# An antibody Fv and its variants against SarZ

The surface covered by this antibody lay mainly along the C-terminal helix of SarZ, an HTH-type transcriptional regulator. Glutamates and a lysine clustered at the start of the helix, aromatic side chains lined its middle, and another glutamate sat near its end.

Target sequence: MVEEALKLEHQLCFPLYAAARKVTGLYTPFLKPLRLTYTQYLVFLVLWERDGLSVSEIGKKLKLDNGTLTPLLKKMEELGHLVRRRSREDERSVIVSLTEQGRELKEKVREIPAKVGNCVQLSEKEAGQLYHLLYQILET

Starting Fv: VH: QVQLVQSGAEVKKPGASVKVSCKASGYNFIYSATHWVRQAPGQGLEWMGYIWPLIDLTKYNEKFKGKATMTSDTSASTAYMELSSLRSDDTAVYYCARYGYTKAGLDYWGQGTTVTVSS VL: DIVMTQSPSTLSASVGDRVTITCKASQSVKKYLAWYQQKPGKAPKLLISDASTLQSGVPSRFSGSGSGTEFTLTISSLQPDDFATYFCQQDDNSPYTFGQGTKLEIK

All structures and effects on binding were computed by a predictive model, not measured. Numbering is sequential along each chain; antibody residues are marked VH or VL, and unmarked residues belong to SarZ.

Initially, the VL loops gathered around Ser123 to Glu126, while the VH loops covered the stretch from Gly128 to Glu139. Each mutant was made from the current lead, the best design up to that point.

1. VH p.Ile30Arg replaced a CDR-H1 isoleucine that had no lasting contact with SarZ. Predicted affinity increased over the starting design, and the mutant became the current lead. The arginine formed a salt bridge with Glu139, and neighbouring VH Tyr31 gained a hydrogen bond to the same glutamate. A long, positive side chain probably reached a charge that isoleucine could not use.

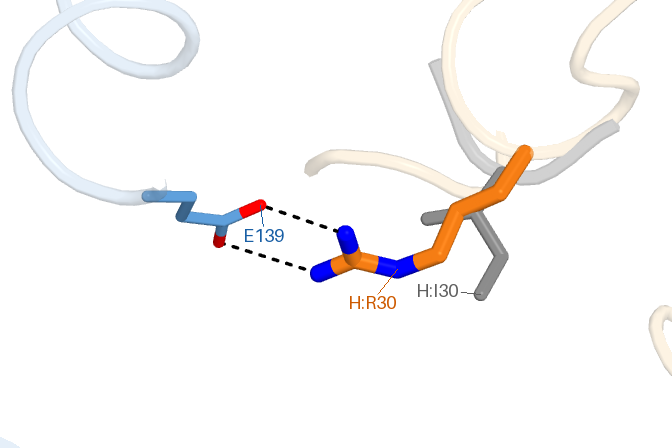
VH p.Ile30Arg is shown with Glu139, with the old side chain in gray, the new one in orange and the target residue in blue. Dashes in these pictures mark polar contacts in a single prediction; some don't hold up in repeat predictions, and the text doesn't count them.

2. VH p.Ile55Val shortened a CDR-H2 side chain that rested against Tyr131 and Tyr135. The mutant scored far below the current lead and was set aside. The model could not place the antibody reliably, leaving no new contacts to examine. Valine is only one carbon smaller, which suggests that isoleucine's full reach mattered against these rings.

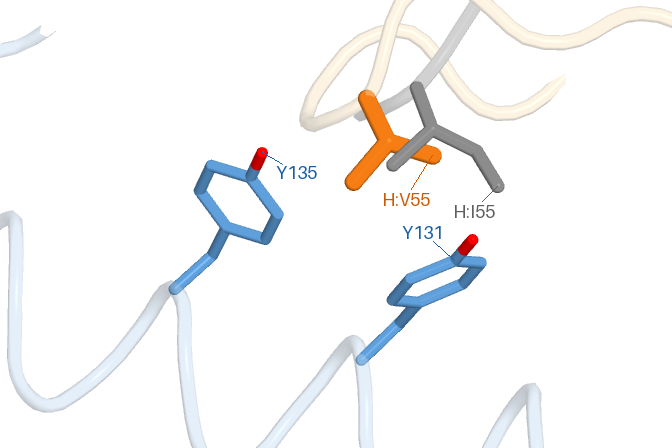
VH p.Ile55Val is shown beside target Tyr131 and Tyr135.

3. VH p.Thr58Ile + VH p.Ala104Gly + VL p.Asp92Asn altered three loops. VH Thr58 in CDR-H2 had no stable target contact, and VH Ala104 in CDR-H3 only grazed Lys125 and Gln129. In CDR-L3, VL Asp92 hydrogen-bonded to Ser123 and, backbone to backbone, to Glu124 and Lys125. The combination came out ahead in the prediction, and all three mutations were carried forward. VL Asn92 kept those bonds, VH Ile58 stayed off the target and VH Gly104 brushed Lys125. Elsewhere, VH Tyr99 settled against Lys125, while VL Tyr96 lost a hydrogen bond to Glu124. The loops may have adjusted subtly, but no single mutation could be credited.

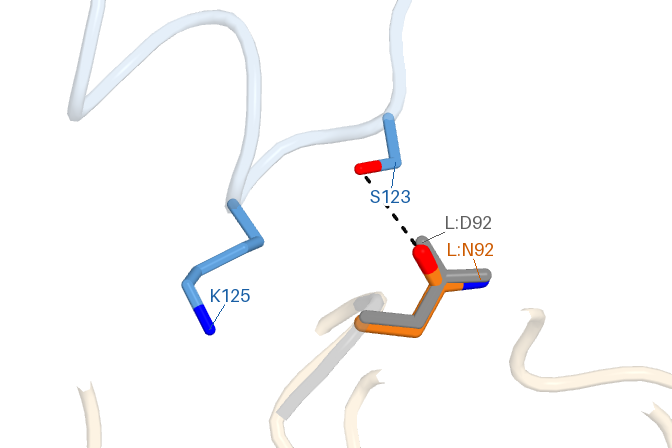
VL p.Asp92Asn is shown with target Ser123 and Lys125.

4. VH p.Tyr31Leu + VH p.Trp52Ala + VH p.Tyr99Asp exchanged an aromatic residue in each VH loop. VH Tyr31 lay against His132, Tyr135 and Gln136 and hydrogen-bonded to Glu139; VH Trp52 covered Gly128 and Tyr131; VH Tyr99 leaned on Lys125 and hydrogen-bonded to it. Predicted affinity fell sharply, and the current lead stood. No dependable arrangement of the complex emerged. Glycine leaves a flat patch on a helix that a broad ring can cover, so lost aromatic packing was a plausible cause.

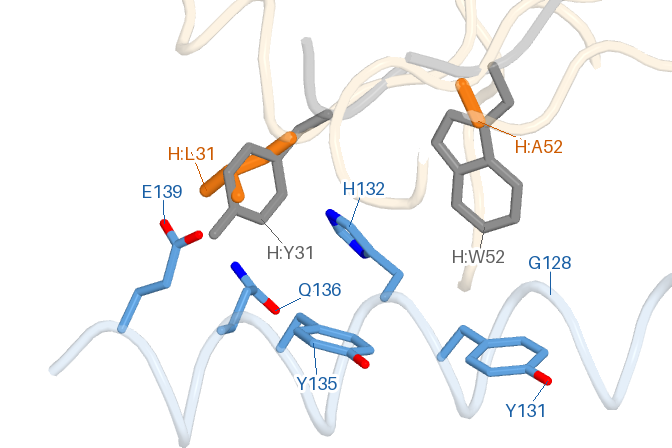
VH p.Tyr31Leu + VH p.Trp52Ala are shown with target Gly128, Tyr131, His132, Tyr135, Gln136 and Glu139.

5. VH p.Arg30Tyr + VL p.Asn92Thr + VL p.Asn93Arg involved both ends of the site. VH Arg30 paired with Glu139, VL Asn92 bonded to Ser123 and the adjoining backbone, and VL Asn93 touched Ser123 and Glu124, hydrogen-bonding to the latter's backbone. By the model, this mutant was far less likely to bind, and it was dropped. Its position on SarZ was uncertain. Tyrosine could not preserve the salt bridge, and branched or long side chains may have disturbed CDR-L3, but these effects were not separated.

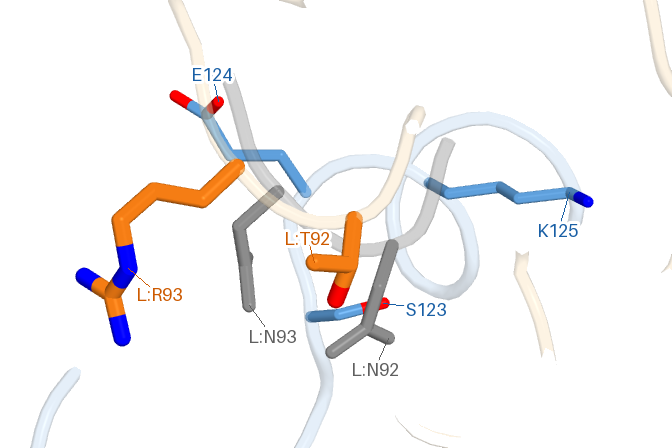
VL p.Asn92Thr + VL p.Asn93Arg appear beside target Ser123, Glu124 and Lys125.

6. VH p.Tyr31Leu + VH p.Trp52Asp changed the tyrosine that contacted His132, Tyr135, Gln136 and Glu139, and the tryptophan over Gly128 and Tyr131. The pair was predicted to impair binding severely and was not kept. The model found no convincing fit even with VH Tyr99 intact. Besides the loss of both rings, placing a carboxylate against a largely nonpolar patch was probably costly.

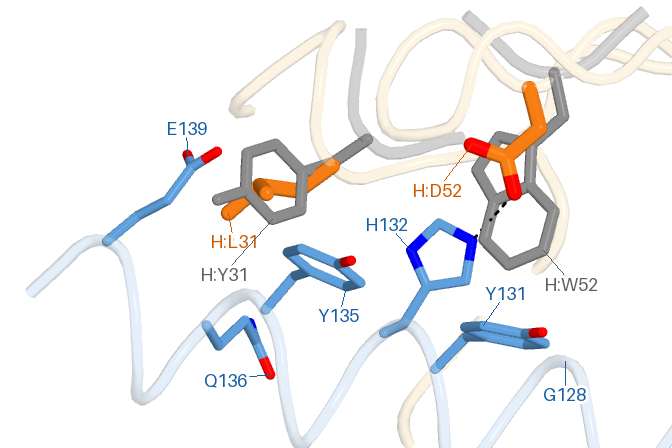
VH p.Tyr31Leu + VH p.Trp52Asp are shown with target Gly128, Tyr131, His132, Tyr135, Gln136 and Glu139.

7. VH p.Tyr31Leu + VH p.Trp52Ala + VH p.Tyr99Glu replaced the rings spanning Gly128 to Glu139 and put glutamate where tyrosine had met Lys125. It finished far behind the current lead in the prediction. No trustworthy complex was obtained. As with aspartate in mutant 4, an acid near the lysine apparently could not make up for the missing aromatics.

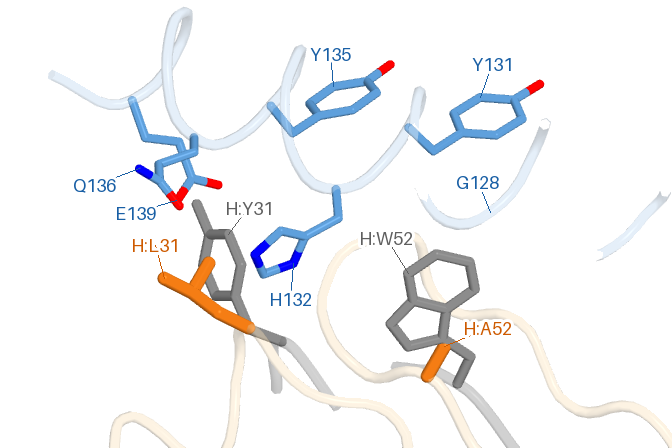
VH p.Tyr31Leu + VH p.Trp52Ala appear with target Gly128, Tyr131, His132, Tyr135, Gln136 and Glu139.

8. VH p.Tyr101Gly changed a CDR-H3 residue whose ring lay across Gly128, Gln129 and His132 and whose backbone bonded to Gln129. Predicted affinity decreased, so the tyrosine stayed. Glycine made no persistent contact, and VH Tyr31 slipped off Tyr135. A new backbone hydrogen bond from VH Thr102 to Gln129 seemed insufficient to replace the ring's packing.

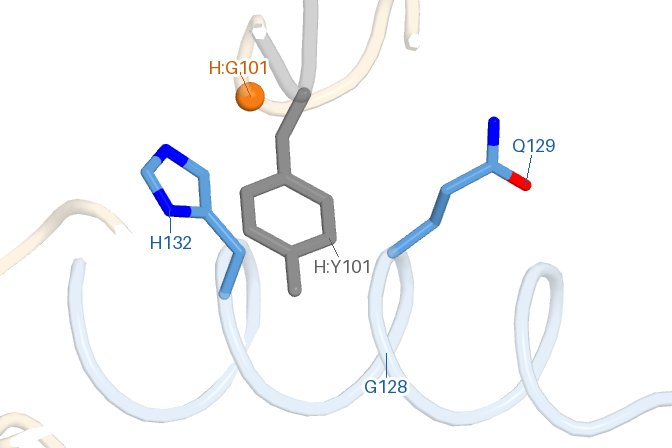
VH p.Tyr101Gly is shown with target Gly128, Gln129 and His132.

9. VH p.Tyr99Gln + VL p.Tyr96Asn substituted amides for two tyrosines. The first packed against Lys125 and hydrogen-bonded to it; the second, in CDR-L3, lightly touched Glu124 and Lys125. The mutant scored below the current lead and was discarded. VH Gln99 only skimmed Lys125, and VL Asn96 had no regular partner. VH Tyr31 traded packing on Tyr135 for Glu139, VH Tyr101 stopped packing against Gln129, and VL Asn92 lost its backbone bond to Glu124. One or both rings may therefore have braced the surrounding loops.

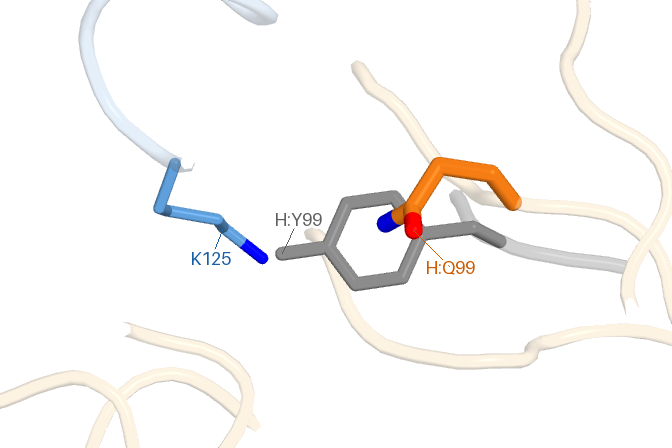
VH p.Tyr99Gln is shown beside target Lys125.

10. VH p.Gly100Asp + VL p.Asn92Asp changed a CDR-H3 glycine with no consistent target contact and restored the starting residue at the position bonded to Ser123, Glu124 and Lys125. The pair was predicted to improve binding, and this mutant became the current lead. VL Asp92 kept those bonds and added one from its backbone to Ser123. VH Asp100 found no steady partner, and VH Tyr99 lost its packing on Lys125 but kept the hydrogen bond. These contacts did not clearly explain the gain.

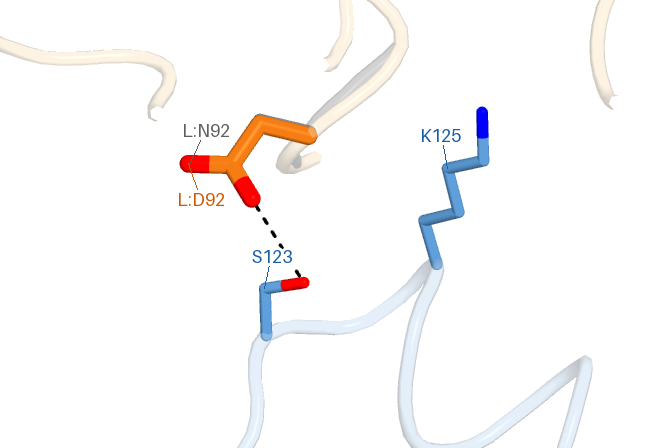
VL p.Asn92Asp is shown with target Ser123 and Lys125.

11. VH p.Leu54Phe + VH p.Tyr99Ser enlarged the CDR-H2 residue resting on Tyr135 and shrank the one bonded to Lys125. The mutant came out far behind in the prediction and was not retained. The model could not settle on a binding geometry. Phenylalanine may have crowded the aromatic patch, serine may have fallen short of Lys125, or both.

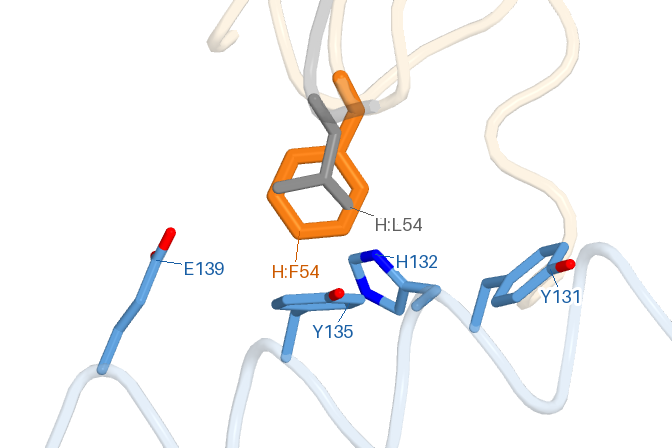
VH p.Leu54Phe appears with target Tyr131, His132, Tyr135 and Glu139.

12. VH p.Tyr31Val + VH p.Tyr99Thr introduced two small, branched residues. VH Tyr31 had lain against His132, Tyr135 and Gln136, bonding to Glu139 and the Tyr135 backbone, while VH Tyr99 had bonded to Lys125. The model rated the mutant less likely to bind, leaving the current lead unchanged. VH Val31 reached only His132, and VH Thr99 made no sustained contact. Both were probably too short to do a tyrosine's work.

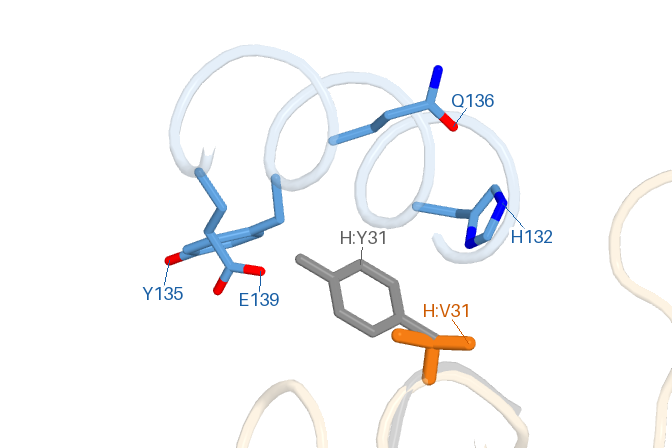
VH p.Tyr31Val is shown with target His132, Tyr135, Gln136 and Glu139.

13. VH p.Tyr101Arg put a flexible, positive side chain in place of the ring over Gly128, Gln129 and His132. Predicted affinity decreased greatly, and the mutation was rejected. Arginine still touched Gly128 and His132 and kept the backbone bond to Gln129, but no longer packed against that glutamine. VH Tyr99 also lost its bond to Lys125. Together with mutant 8, this suggested a preference for a flat ring, and positive charge near Lys125 may have added a penalty.

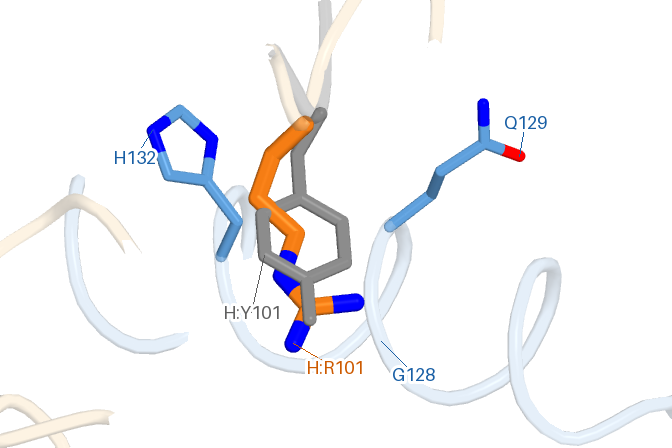
VH p.Tyr101Arg appears beside target Gly128, Gln129 and His132.

14. VL p.Asp92Asn, this time alone, neutralized the residue bonded to Ser123, Glu124 and Lys125. It scored about level with the current lead, which was retained. Asparagine preserved all but the backbone bond to Ser123, so charge seemed unimportant here. By inference, the gain in mutant 10 came mainly from VH Asp100, perhaps through loop shape or longer-range electrostatics.

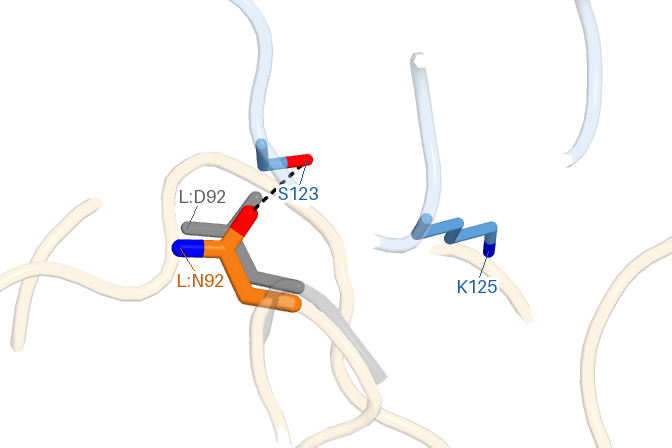
VL p.Asp92Asn appears beside target Ser123 and Lys125.

15. VH p.Leu54Lys placed a charge where leucine had rested on Tyr135. The mutant scored far below the current lead and was not adopted. Lysine still touched Tyr135 and formed a salt bridge with Glu139, but VH Arg30 lost its own bridge, and VH Tyr31 lost its bond to the Tyr135 backbone. The two positive side chains probably competed for one glutamate, so the new salt bridge came at the expense of existing bonds.

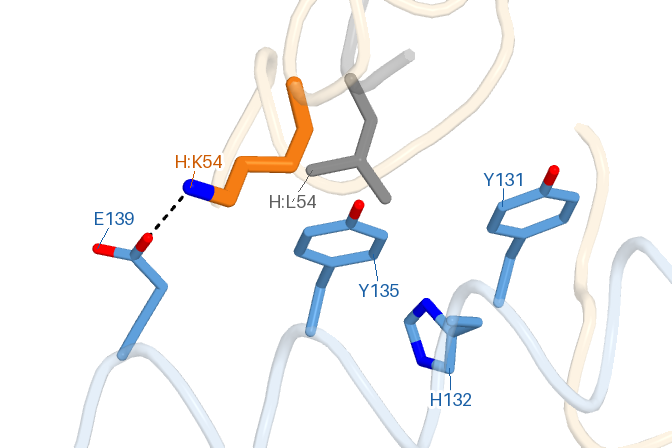
VH p.Leu54Lys is shown with target Tyr131, His132, Tyr135 and Glu139.

The best design overall was mutant 10, which differed from the start by VH p.Ile30Arg + VH p.Thr58Ile + VH p.Gly100Asp + VH p.Ala104Gly. It came out far ahead of the starting Fv in the prediction, with a confidently modelled interface.

Final Fv: VH: QVQLVQSGAEVKKPGASVKVSCKASGYNFRYSATHWVRQAPGQGLEWMGYIWPLIDLIKYNEKFKGKATMTSDTSASTAYMELSSLRSDDTAVYYCARYDYTKGGLDYWGQGTTVTVSS VL: DIVMTQSPSTLSASVGDRVTITCKASQSVKKYLAWYQQKPGKAPKLLISDASTLQSGVPSRFSGSGSGTEFTLTISSLQPDDFATYFCQQDDNSPYTFGQGTKLEIK

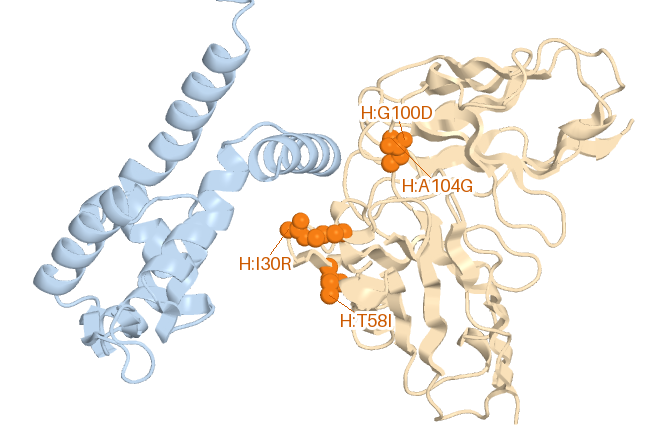
The whole final complex is shown with SarZ in pale blue, the Fv in pale orange and the side chains that differ from the start as orange spheres.

Against this helix, the predictions favored close packing in the middle and complementary charges at the ends. The middle suited aromatic rings at VH 31, 52 and 101, with leucine at VH 54 and isoleucine at VH 55 against the target's tyrosines, although VH 31 and 52 were changed only in combinations. Glu139 was best served by arginine at VH 30.

At the other end, Lys125 paired with VL Asp50 and VL Asp91, Glu124 with VH Lys59, and Glu126 with VL Lys30 and VL Tyr32; none of these was varied. VH Tyr99 and VL 92 to 94 added hydrogen bonds, with either aspartate or asparagine acceptable at VL 92. The predictions argued against stripping out the aromatic rings, shortening VH 55, or placing positive charge at VH 54 or VH 101.